The target is a beta-lactamase from Sphingomonadales, possibly one domain of it: MCGHAALVASGSSDLATDYTDWGSVNGPGRRGCAQGDLFSCYSMSQLLANTASPYRNLASSIPFSRAACEGDVIYACFHLMSAVQELPEPALGTYADEYLLSFDRACRLGETRACSEVPRARLMQERAGRFGAATAMHMLVVDNGLAEGNWGGSVMYALEDARTASVVDYTVGRLADAGRMADIRQQDLPVIVRMLGNTSAARAARSEMDRRARQYAQGNSRSNSSSWPSSTSSSSRSSTYTPPPRQQTCTESYTGGGSGVNGRGSRIVRCN

The starting binder is a nanobody: EVQLVESGGGLVQAGGSLRLSCVASGINSNLNNAAWYRQPPGNERDWVATIFYIFTSYADSVKGRFTVSRDNAKNTLYLQMNSLEPEDTATYYCWDEDNKIWGQGTLVTVSS

Predicted structure:
């Protein structure tokens, strides 16, 4: 109790640390929240999210923290943003509205650290509405991989993990715009063409195939062409990975991970 | 009663890495507002890193080398320490700001 007195001065606080029996919150908290008491909503979100609570169910906490956050209880917005980022995939897509609400409201209530995430949260909400939660999550993973310069690995992810034309089209389009089509594995190019048909991304893949075929023909006509260490075939085992020559190299991608300020979000590690 | 138990300290060579853990237990335990401090031999306790919900901050001396994180399912706070230097030698303490509780500390020794 005493440790939270200064926090209460802001008109909201994390008072869950003062509970001696989680059971004493469950009934009254549900009834109070249903009647519009924002403190009851906030208390229920803590009861359901806390790992020490026998009532723990992180997904069930979301309606309660959402209600309190909509009522300008800034600490409920912090709980909501934590919850939606800790749930398993595709949670940011499934809860894209809450993802946006939590960061946008916290930003407007004075937590300026939340403001930089608002554009990404808005994009997630737009994509989840247009393409569905799973596709929106896959596009986030692709965006993170592209930001890290993992061009070929992002196409592999789109083909092998997302497995949808919309994600493949988006990803290959991004490589085409960046002039990075050479980073696509040789075996991936025909798959892209078959999947996407007559799209601009498929045309870019065909053009890259033609370019490689012409380069191979030129090397053969010179006879004794320089040998290939071409990385385009480096993924023979990598329907899941490309083996390193000496030590394993891993790439990390984050769902909901920020603009480099925090380490929040689901971590995805792809080795080789 | 809330308790914090640190672990993961030890002897490591300069340039090496360690990951410290702080497990919180008890009713009202959580690590939404928590920090790592360190006490070098013969010196006062210095702030290292803070986590506030999803937001993190770091002392200038560790920025870019150390990462604080939390696993709420395990009620555990982590400190990933990379590129360790002899000046990082200290007893590291977990602090729960909400409950005003310290852990017992875990010793990190970085040899040159």
């Amino acid at each position: 109790m005493c440790g939270h007195a200064a926090l209460v001065a802001s008109g909201s606080s994390d008072l869950a640390t003062d509970y001696t029996d989680w059971g004493s919150v469950n009934g009254p908290g549900r009834r109070g929240c249903a009647q519009g008491d924002l403190f009851s909503c906030y208390s229920m979100s803590q009861l359901l999210a806390n790992t020490a609570s026998p009532y723990r169910n992180l997904a069930s906490s979301i309606p309660f923290s959402r209600a309190a956050c909509e009522g300008d209880v800034i600490y409920a917005c912090f709980h909501l943003m934590s919850a939606v980022q800790e749930l398993p995939e595709p949670a940011l897509g499934t809860y894209a509205d809450e993802y946006l609400l939590s960061f946008d409201r916290a930003c407007r209530l004075g937590e300026t650290r939340a403001c930089s995430e608002v554009p990404r949260a808005r994009l997630m909400q737009e994509r989840a509405g247009r393409f569905g939660a799973a596709t929106a999550m896959h596009m986030l993973v692709v965006d993170n991989g592209l930001a890290e310069g993992n061009w070929g690995g992002s196409v592999m992810y789109a083909l092998e993990d997302a497995r949808t034309a919309s994600v493949v089209d988006y990803t290959v389009g991004r490589l085409a715009d960046a002039g990075r089509m050479a980073d696509i594995r040789q075996q991936d190019l025909p798959v892209i063409v078959r999947m996407l048909g007559n799209t601009s991304a498929a045309r870019a893949a065909r053009s890259e195939m033609d370019r490689r075929a012409r380069q191979y023909a030129q090397g053969n006509s010179r006879s004794n062409s320089s040998s290939w260490p071409s990385s385009t075939s480096s993924s023979s085992r990598s329907s899941t990975y490309t083996p390193p020559p000496r030590q394993q190299t891993c790439t990390e991608s984050y769902t909901g991970g920020g603009s480099g300020v925090n380490g929040r979000g689901s971590r995805i590690v792809r080795c080789n | 009663e809330v308790q914090l138990v640190e672990s993961g300290g030890g002897l490591v060579q300069a340039g090496g890495s360690l990951r410290l853990s702080c497990v919180a237990s008890g009713i009202n335990s959580n690590l939404n507002n928590a920090a790592w401090y360190r006490q070098p031999p013969g010196n006062e306790r210095d702030w290292v890193a803070t986590i506030f919900y999803i937001f993190t901050s770091y002392a200038d001396s560790v920025k870019g080398r150390f990462t604080v994180s939390r696993d709420n399912a395990k009620n555990t706070l982590y400190l990933q320490m990379n590129s360790l230097e002899p000046e990082d030698t200290a007893t590291y303490y977990c602090w729960d700001e909400d409950n005003k509780i310290w852990g017992q500390g875990t010793l990190v020794t970085v040899s040159s």

The site is largely helical. Target residues Tyr75, Phe78, His79, Met81 and Phe103 form a mostly hydrophobic surface that meets binder residues 52 to 55 in CDR2, while a target loop bearing Asp14 lies near CDR1 and CDR3. Numbering is sequential along each chain. All structures and effects on binding come from computation, not experiment. Each variant is compared with its parent, the best design so far.

The first variant changes asparagine 32 to tyrosine and isoleucine 54 to leucine. Asn32 grazes target Asp14 and His79, and Ile54 rests on target Met81, Ser82 and Phe103. The change seems to do little to predicted binding, so the parent stays. Tyr32 lies against His79 and Leu54 also reaches target Gln85, but the binder shifts and its Asn28 loses a hydrogen bond to the backbone of target Thr17. Gains and losses may cancel.

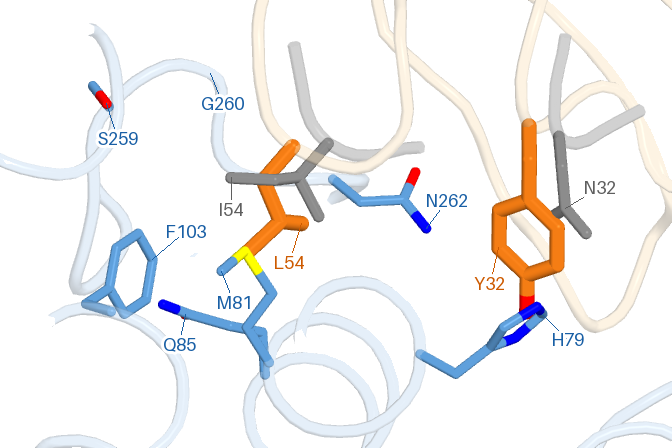
Asparagine 32 to tyrosine and isoleucine 54 to leucine (old side chains gray, new orange), with target His79, Met81 and Phe103 in blue. Only one of the repeated predictions is pictured each time, with dashes for its possible hydrogen bonds; the description keeps to bonds found in a majority of the models.

The next edits are phenylalanine 52 to tyrosine and tyrosine 53 to phenylalanine. Both original rings contact target Tyr75 and Phe78, and Tyr53 hydrogen-bonds to target Asp14 and His79. The swap leaves the binder's predicted hold far looser than the parent's, and no reliable pose emerges. Removing one hydroxyl may forfeit hydrogen bonds, while adding the other may crowd an aromatic contact.

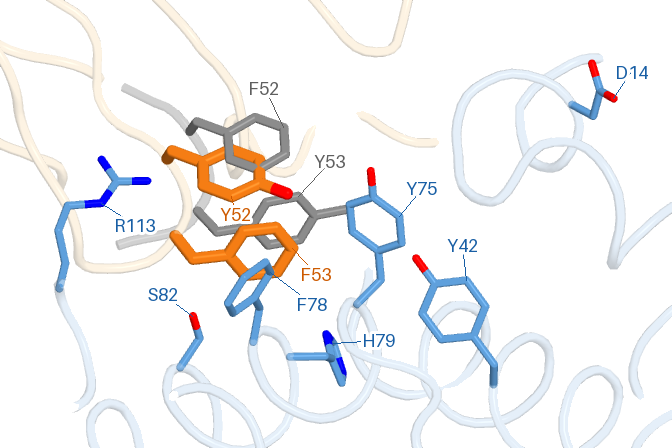
Phenylalanine 52 to tyrosine and tyrosine 53 to phenylalanine, with target Asp14, Tyr75, Phe78 and His79.

Isoleucine 54 to valine trims a carbon from the side chain facing target Met81, Ser82 and Phe103. After this edit, the binder is expected to gain affinity, and the variant becomes the parent. Val54 keeps those contacts and adds target Gln85. Leucine also reaches Gln85, so the benefit more likely comes from valine's compact fit.

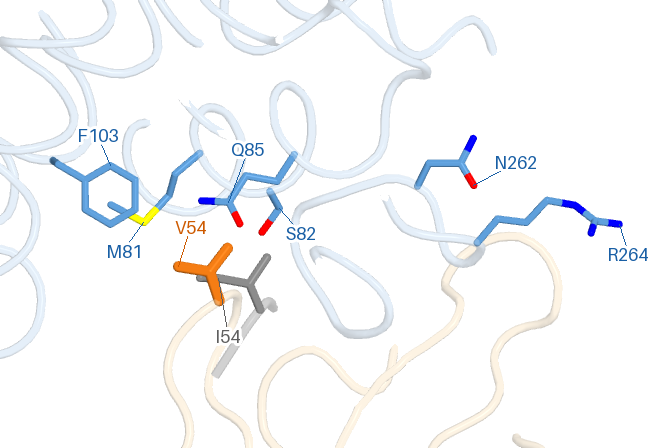
Isoleucine 54 to valine, among target Met81, Ser82, Gln85 and Phe103.

Isoleucine 27 to arginine is paired with tyrosine 53 to glycine. In this parent, Ile27 touches target Tyr19, and Tyr53 sits against target Tyr75, Phe78 and His79. With both edits in place, predicted binding falls sharply. The binder cannot be placed with confidence. Losing the ring plausibly leaves a gap, although the new charge at position 27 may contribute.

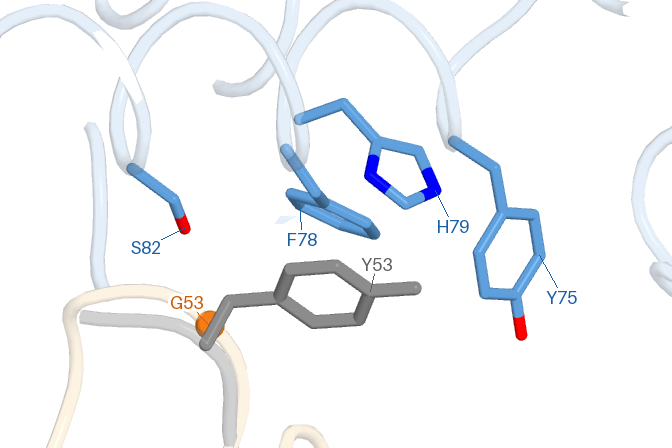
Tyrosine 53 to glycine, laid onto the parent's pose beside target Tyr75, Phe78 and His79.

Tyrosine 53 to aspartate, made alone, replaces the same ring. The change seems to hurt computed binding badly, and the pose is again uncertain. Here the loss belongs to position 53: a short carboxylate probably cannot cover the aromatic surface, and stripping water from it is costly.

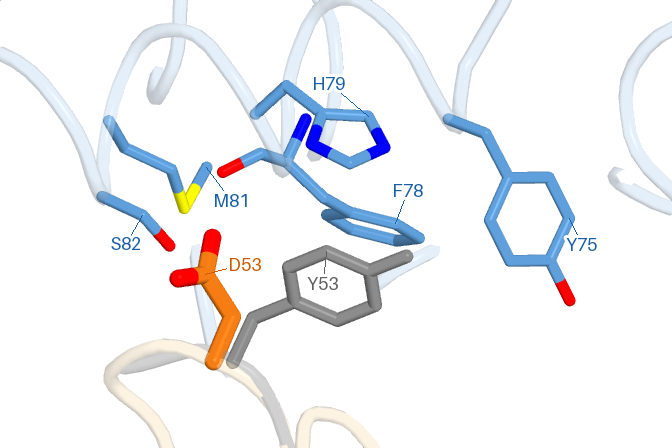
Tyrosine 53 to aspartate, laid onto the parent's pose near target Tyr75, Phe78 and His79.

Asparagine 32 to tyrosine returns, now with asparagine 99 to arginine. Asn32 only brushes target His79, and Asn99 has no lasting partner on the target. The pair leaves the modelled hold tighter, and both edits are carried forward. The binder shifts, with Tyr32 against His79 and Arg99 making no steady contact. Better packing or longer-range attraction to the acidic target Asp14 could be responsible, but neither edit is tested alone.

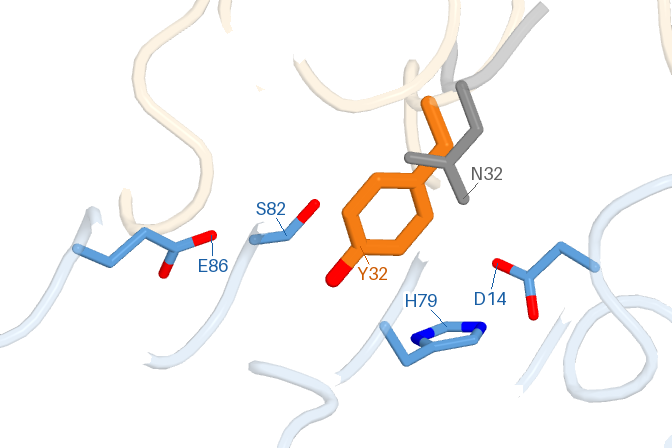
Asparagine 32 to tyrosine, with target Asp14, His79 and Ser82.

Another variant changes asparagine 30 to isoleucine and phenylalanine 55 to tyrosine. Asn30 hydrogen-bonds to target Asp14, while Phe55 nestles among target Phe78, Met81, Phe103, Glu111, Arg113 and Ala114. After these edits, a large loss of affinity is predicted. Ile30 lacks the hydrogen bond and only skims target Ala49 and Asn50, and Tyr55 loses Phe103 and Ala114. In the shifted pose, binder Asn28 gains a backbone hydrogen bond to Asn50. This apparently cannot offset the lost polar contact, a hydroxyl poorly suited to the pocket, or both.

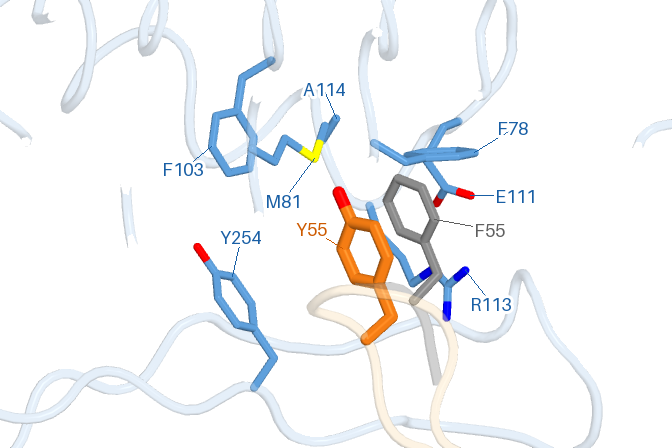
Phenylalanine 55 to tyrosine, among target Phe78, Met81, Phe103 and Arg113.

Asparagine 28 to tyrosine comes with tyrosine 53 to arginine. Asn28 touches target Ala16 and Thr17 and hydrogen-bonds to target Trp22. Tyr53, besides its aromatic packing, now hydrogen-bonds to target His79 and the backbone of target Ser13. With these edits in place, computed binding drops steeply, and no dependable pose is found. Flexible, charged arginine is probably a poor substitute for the ring, and Tyr28 may be too bulky.

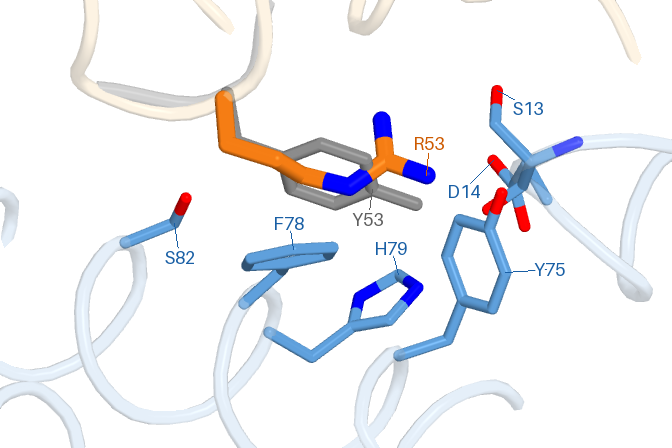
Tyrosine 53 to arginine, laid onto the parent's pose with target Ser13, Tyr75, Phe78 and His79.

Asparagine 28 to phenylalanine alters the same loop contact, while valine 54 to glycine removes a side chain touching target Met81, Gln85 and Phe103. The change seems to hurt predicted binding greatly. The binder's placement is uncertain, but phenylalanine cannot supply the side-chain hydrogen bond, and glycine may both leave a cavity and loosen CDR2.

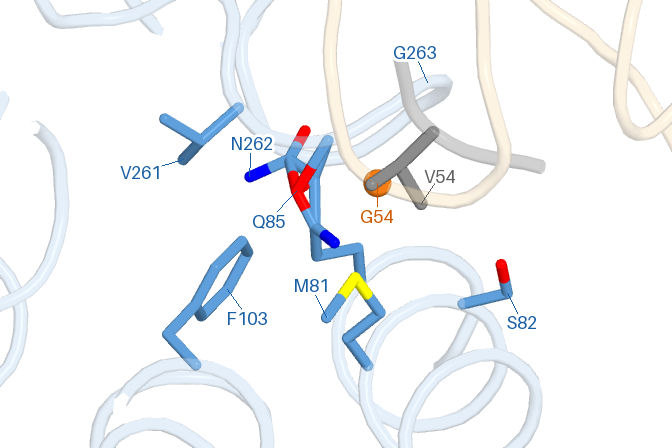
Valine 54 to glycine, with target Met81, Gln85 and Phe103.

Asparagine 28 to tryptophan and phenylalanine 55 to threonine replace the partner of target Trp22 and the ring beside target Phe78 and Arg113. They leave the expected hold much looser, with no trustworthy pose. Threonine probably underfills the pocket, tryptophan may crowd the target loop, and either could account for the loss.

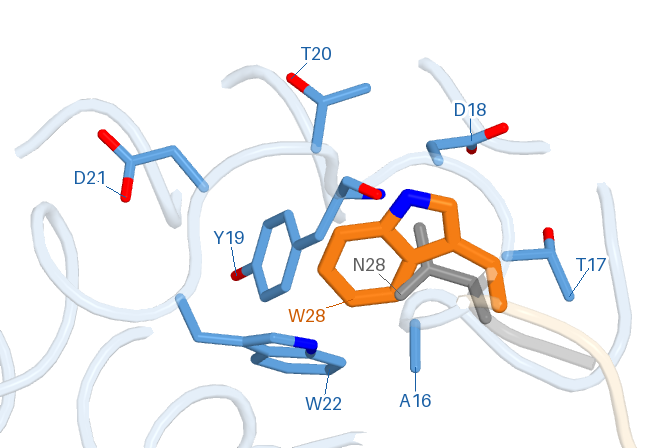
Asparagine 28 to tryptophan, laid onto the parent's pose near target Ala16, Thr17 and Trp22.

Aspartate 98 to glycine replaces a residue that hydrogen-bonds to target Ser13. After this edit, predicted affinity roughly matches that of the parent, which is retained. Gly98 has no stable contact with the target. The hydrogen bond may be worth little, or its loss may be balanced by removing a negative charge near target Asp14.

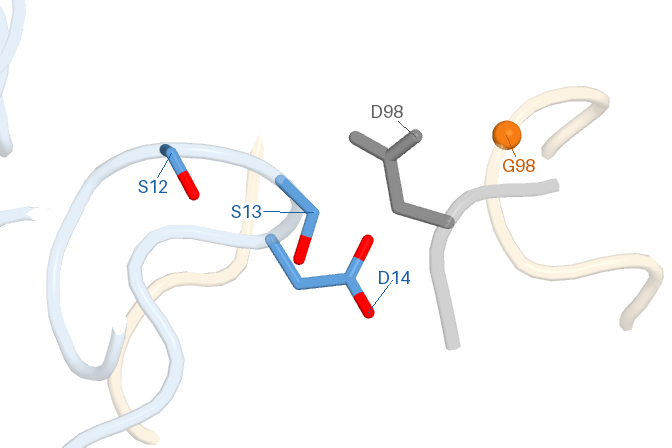
Aspartate 98 to glycine, beside target Ser12, Ser13 and Asp14.

Asparagine 28 to aspartate is combined with valine 54 to glycine, affecting the contacts around target Trp22 and Met81, respectively. With both in place, modelled binding falls far below the parent's. The binder moves: Asp28 only grazes target Thr17 and Asn50, and Gly54 trades packing for a backbone hydrogen bond to target Gln85. Binder Arg70 gains a hydrogen bond to target Ser82 and a salt bridge to target Glu86, but binder Tyr53 loses its bond to target His79. The new polar contacts seem a poor exchange for the original fit.

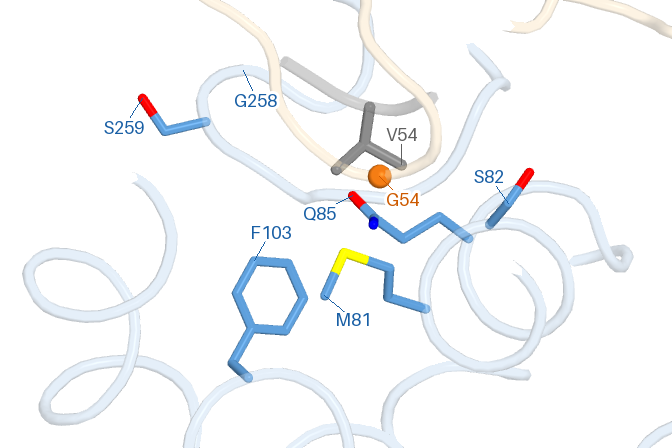
Valine 54 to glycine, near target Met81, Ser82, Gln85 and Phe103.

Phenylalanine 55 to tryptophan is paired with serine 57 to aspartate. Phe55 occupies the pocket bordered by target Phe78, Phe103 and Arg113, whereas Ser57 makes no consistent contact. The change seems to help predicted binding, and the variant becomes the parent. Trp55 keeps the pocket contacts except Phe103, and Asp57 finds no steady partner. The contacts alone do not explain the gain. The broader indole may fill the space better, but an electrostatic contribution from Asp57 cannot be excluded.

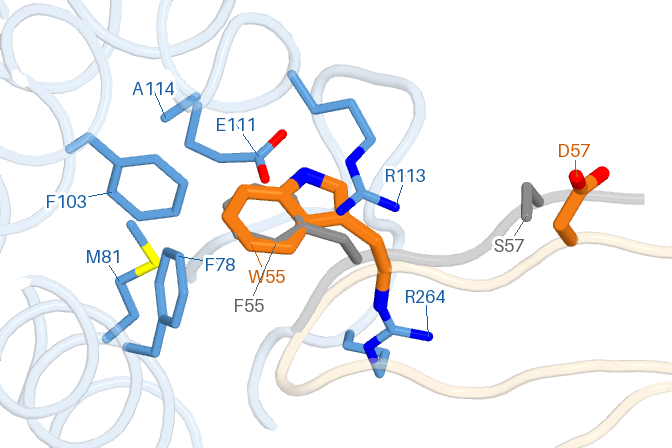
Phenylalanine 55 to tryptophan and serine 57 to aspartate, with target Phe78, Met81, Glu111 and Arg113.

Tyrosine 53 to asparagine accompanies arginine 99 to histidine. Tyr53 still lies on the target's aromatic patch and hydrogen-bonds to its His79, and in this parent Arg99 forms a salt bridge with target Asp14. The edits leave the computed hold far looser and the pose unresolved. Asparagine is probably too small to replace the ring, and histidine, mostly neutral, is unlikely to sustain the salt bridge.

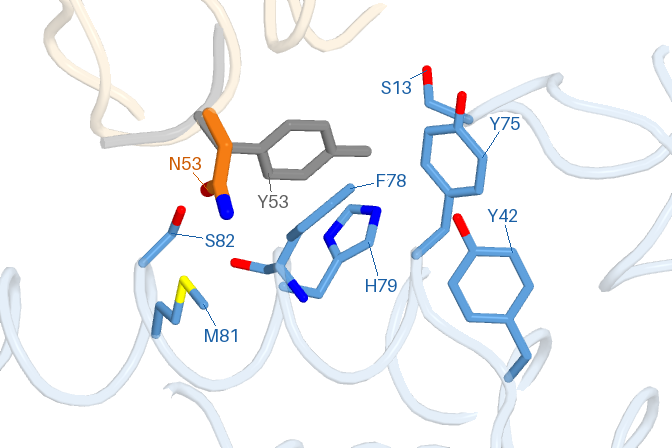
Tyrosine 53 to asparagine, laid onto the parent's pose with target Tyr75, Phe78 and His79.

Tryptophan 55 to valine is made with aspartate 98 to serine. Trp55 contacts target Phe78, Met81, Glu111, Arg113 and Ala114, while Asp98 hydrogen-bonds to target Ser13, close to the like charge of target Asp14. After these edits, the binder is predicted to lose much of its affinity, and no convincing pose remains. Since position 98 tolerates glycine in an earlier parent, losing the large ring is the likelier cause.

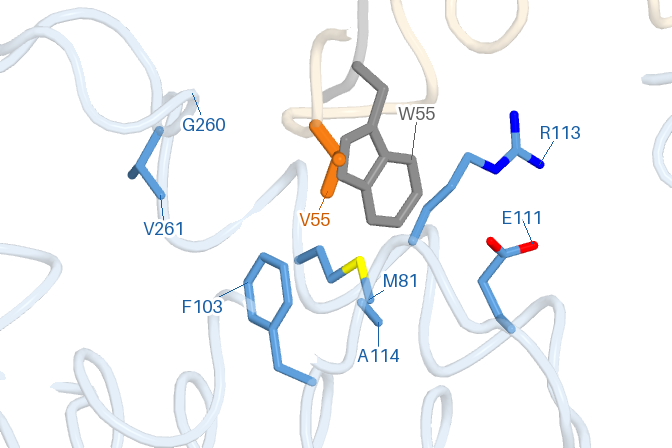
Tryptophan 55 to valine, among target Met81, Glu111, Arg113 and Ala114.

The best design carries Tyr32, Val54, Trp55, Asp57 and Arg99, and is predicted to bind far better than the start, with a confidently modelled interface: EVQLVESGGGLVQAGGSLRLSCVASGINSNLYNAAWYRQPPGNERDWVATIFYVWTDYADSVKGRFTVSRDNAKNTLYLQMNSLEPEDTATYYCWDEDRKIWGQGTLVTVSS

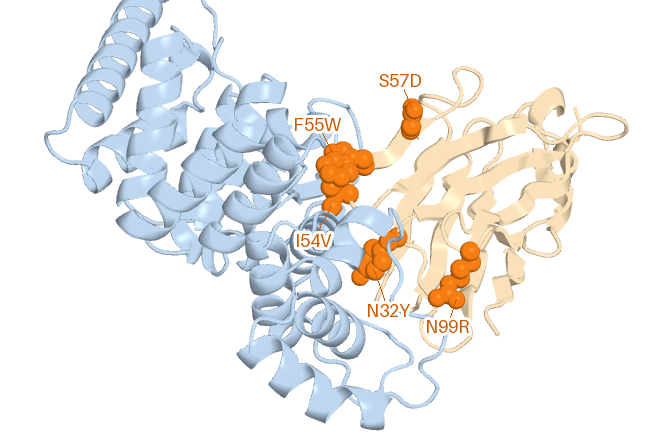
The final complex, with the target pale blue, the binder pale orange and side chains that differ from the start as orange spheres.

For this target, the predictions favor a binder with an aromatic, hydrophobic CDR2. Phe52 and Tyr53 cover target Tyr75 and Phe78, and Tyr53 adds a hydrogen bond to target His79. Position 54 suits a compact hydrophobic residue, with valine preferred to isoleucine, and position 55 suits a large ring, either phenylalanine or the tryptophan that arrives with Asp57.

Around this core, the favored binder keeps small, neutral polar residues, Asn28 and Asn30, toward the target's Trp22 and Asp14. It also sets Tyr32 against target His79 and Arg99 near Asp14, although these two are supported only as a pair. Binder Asp98 appears dispensable. The predictions argue most consistently against replacing Tyr53. On the evidence of paired edits, they also discourage glycine at 54, small side chains at 55, and bulky or acidic ones at 28.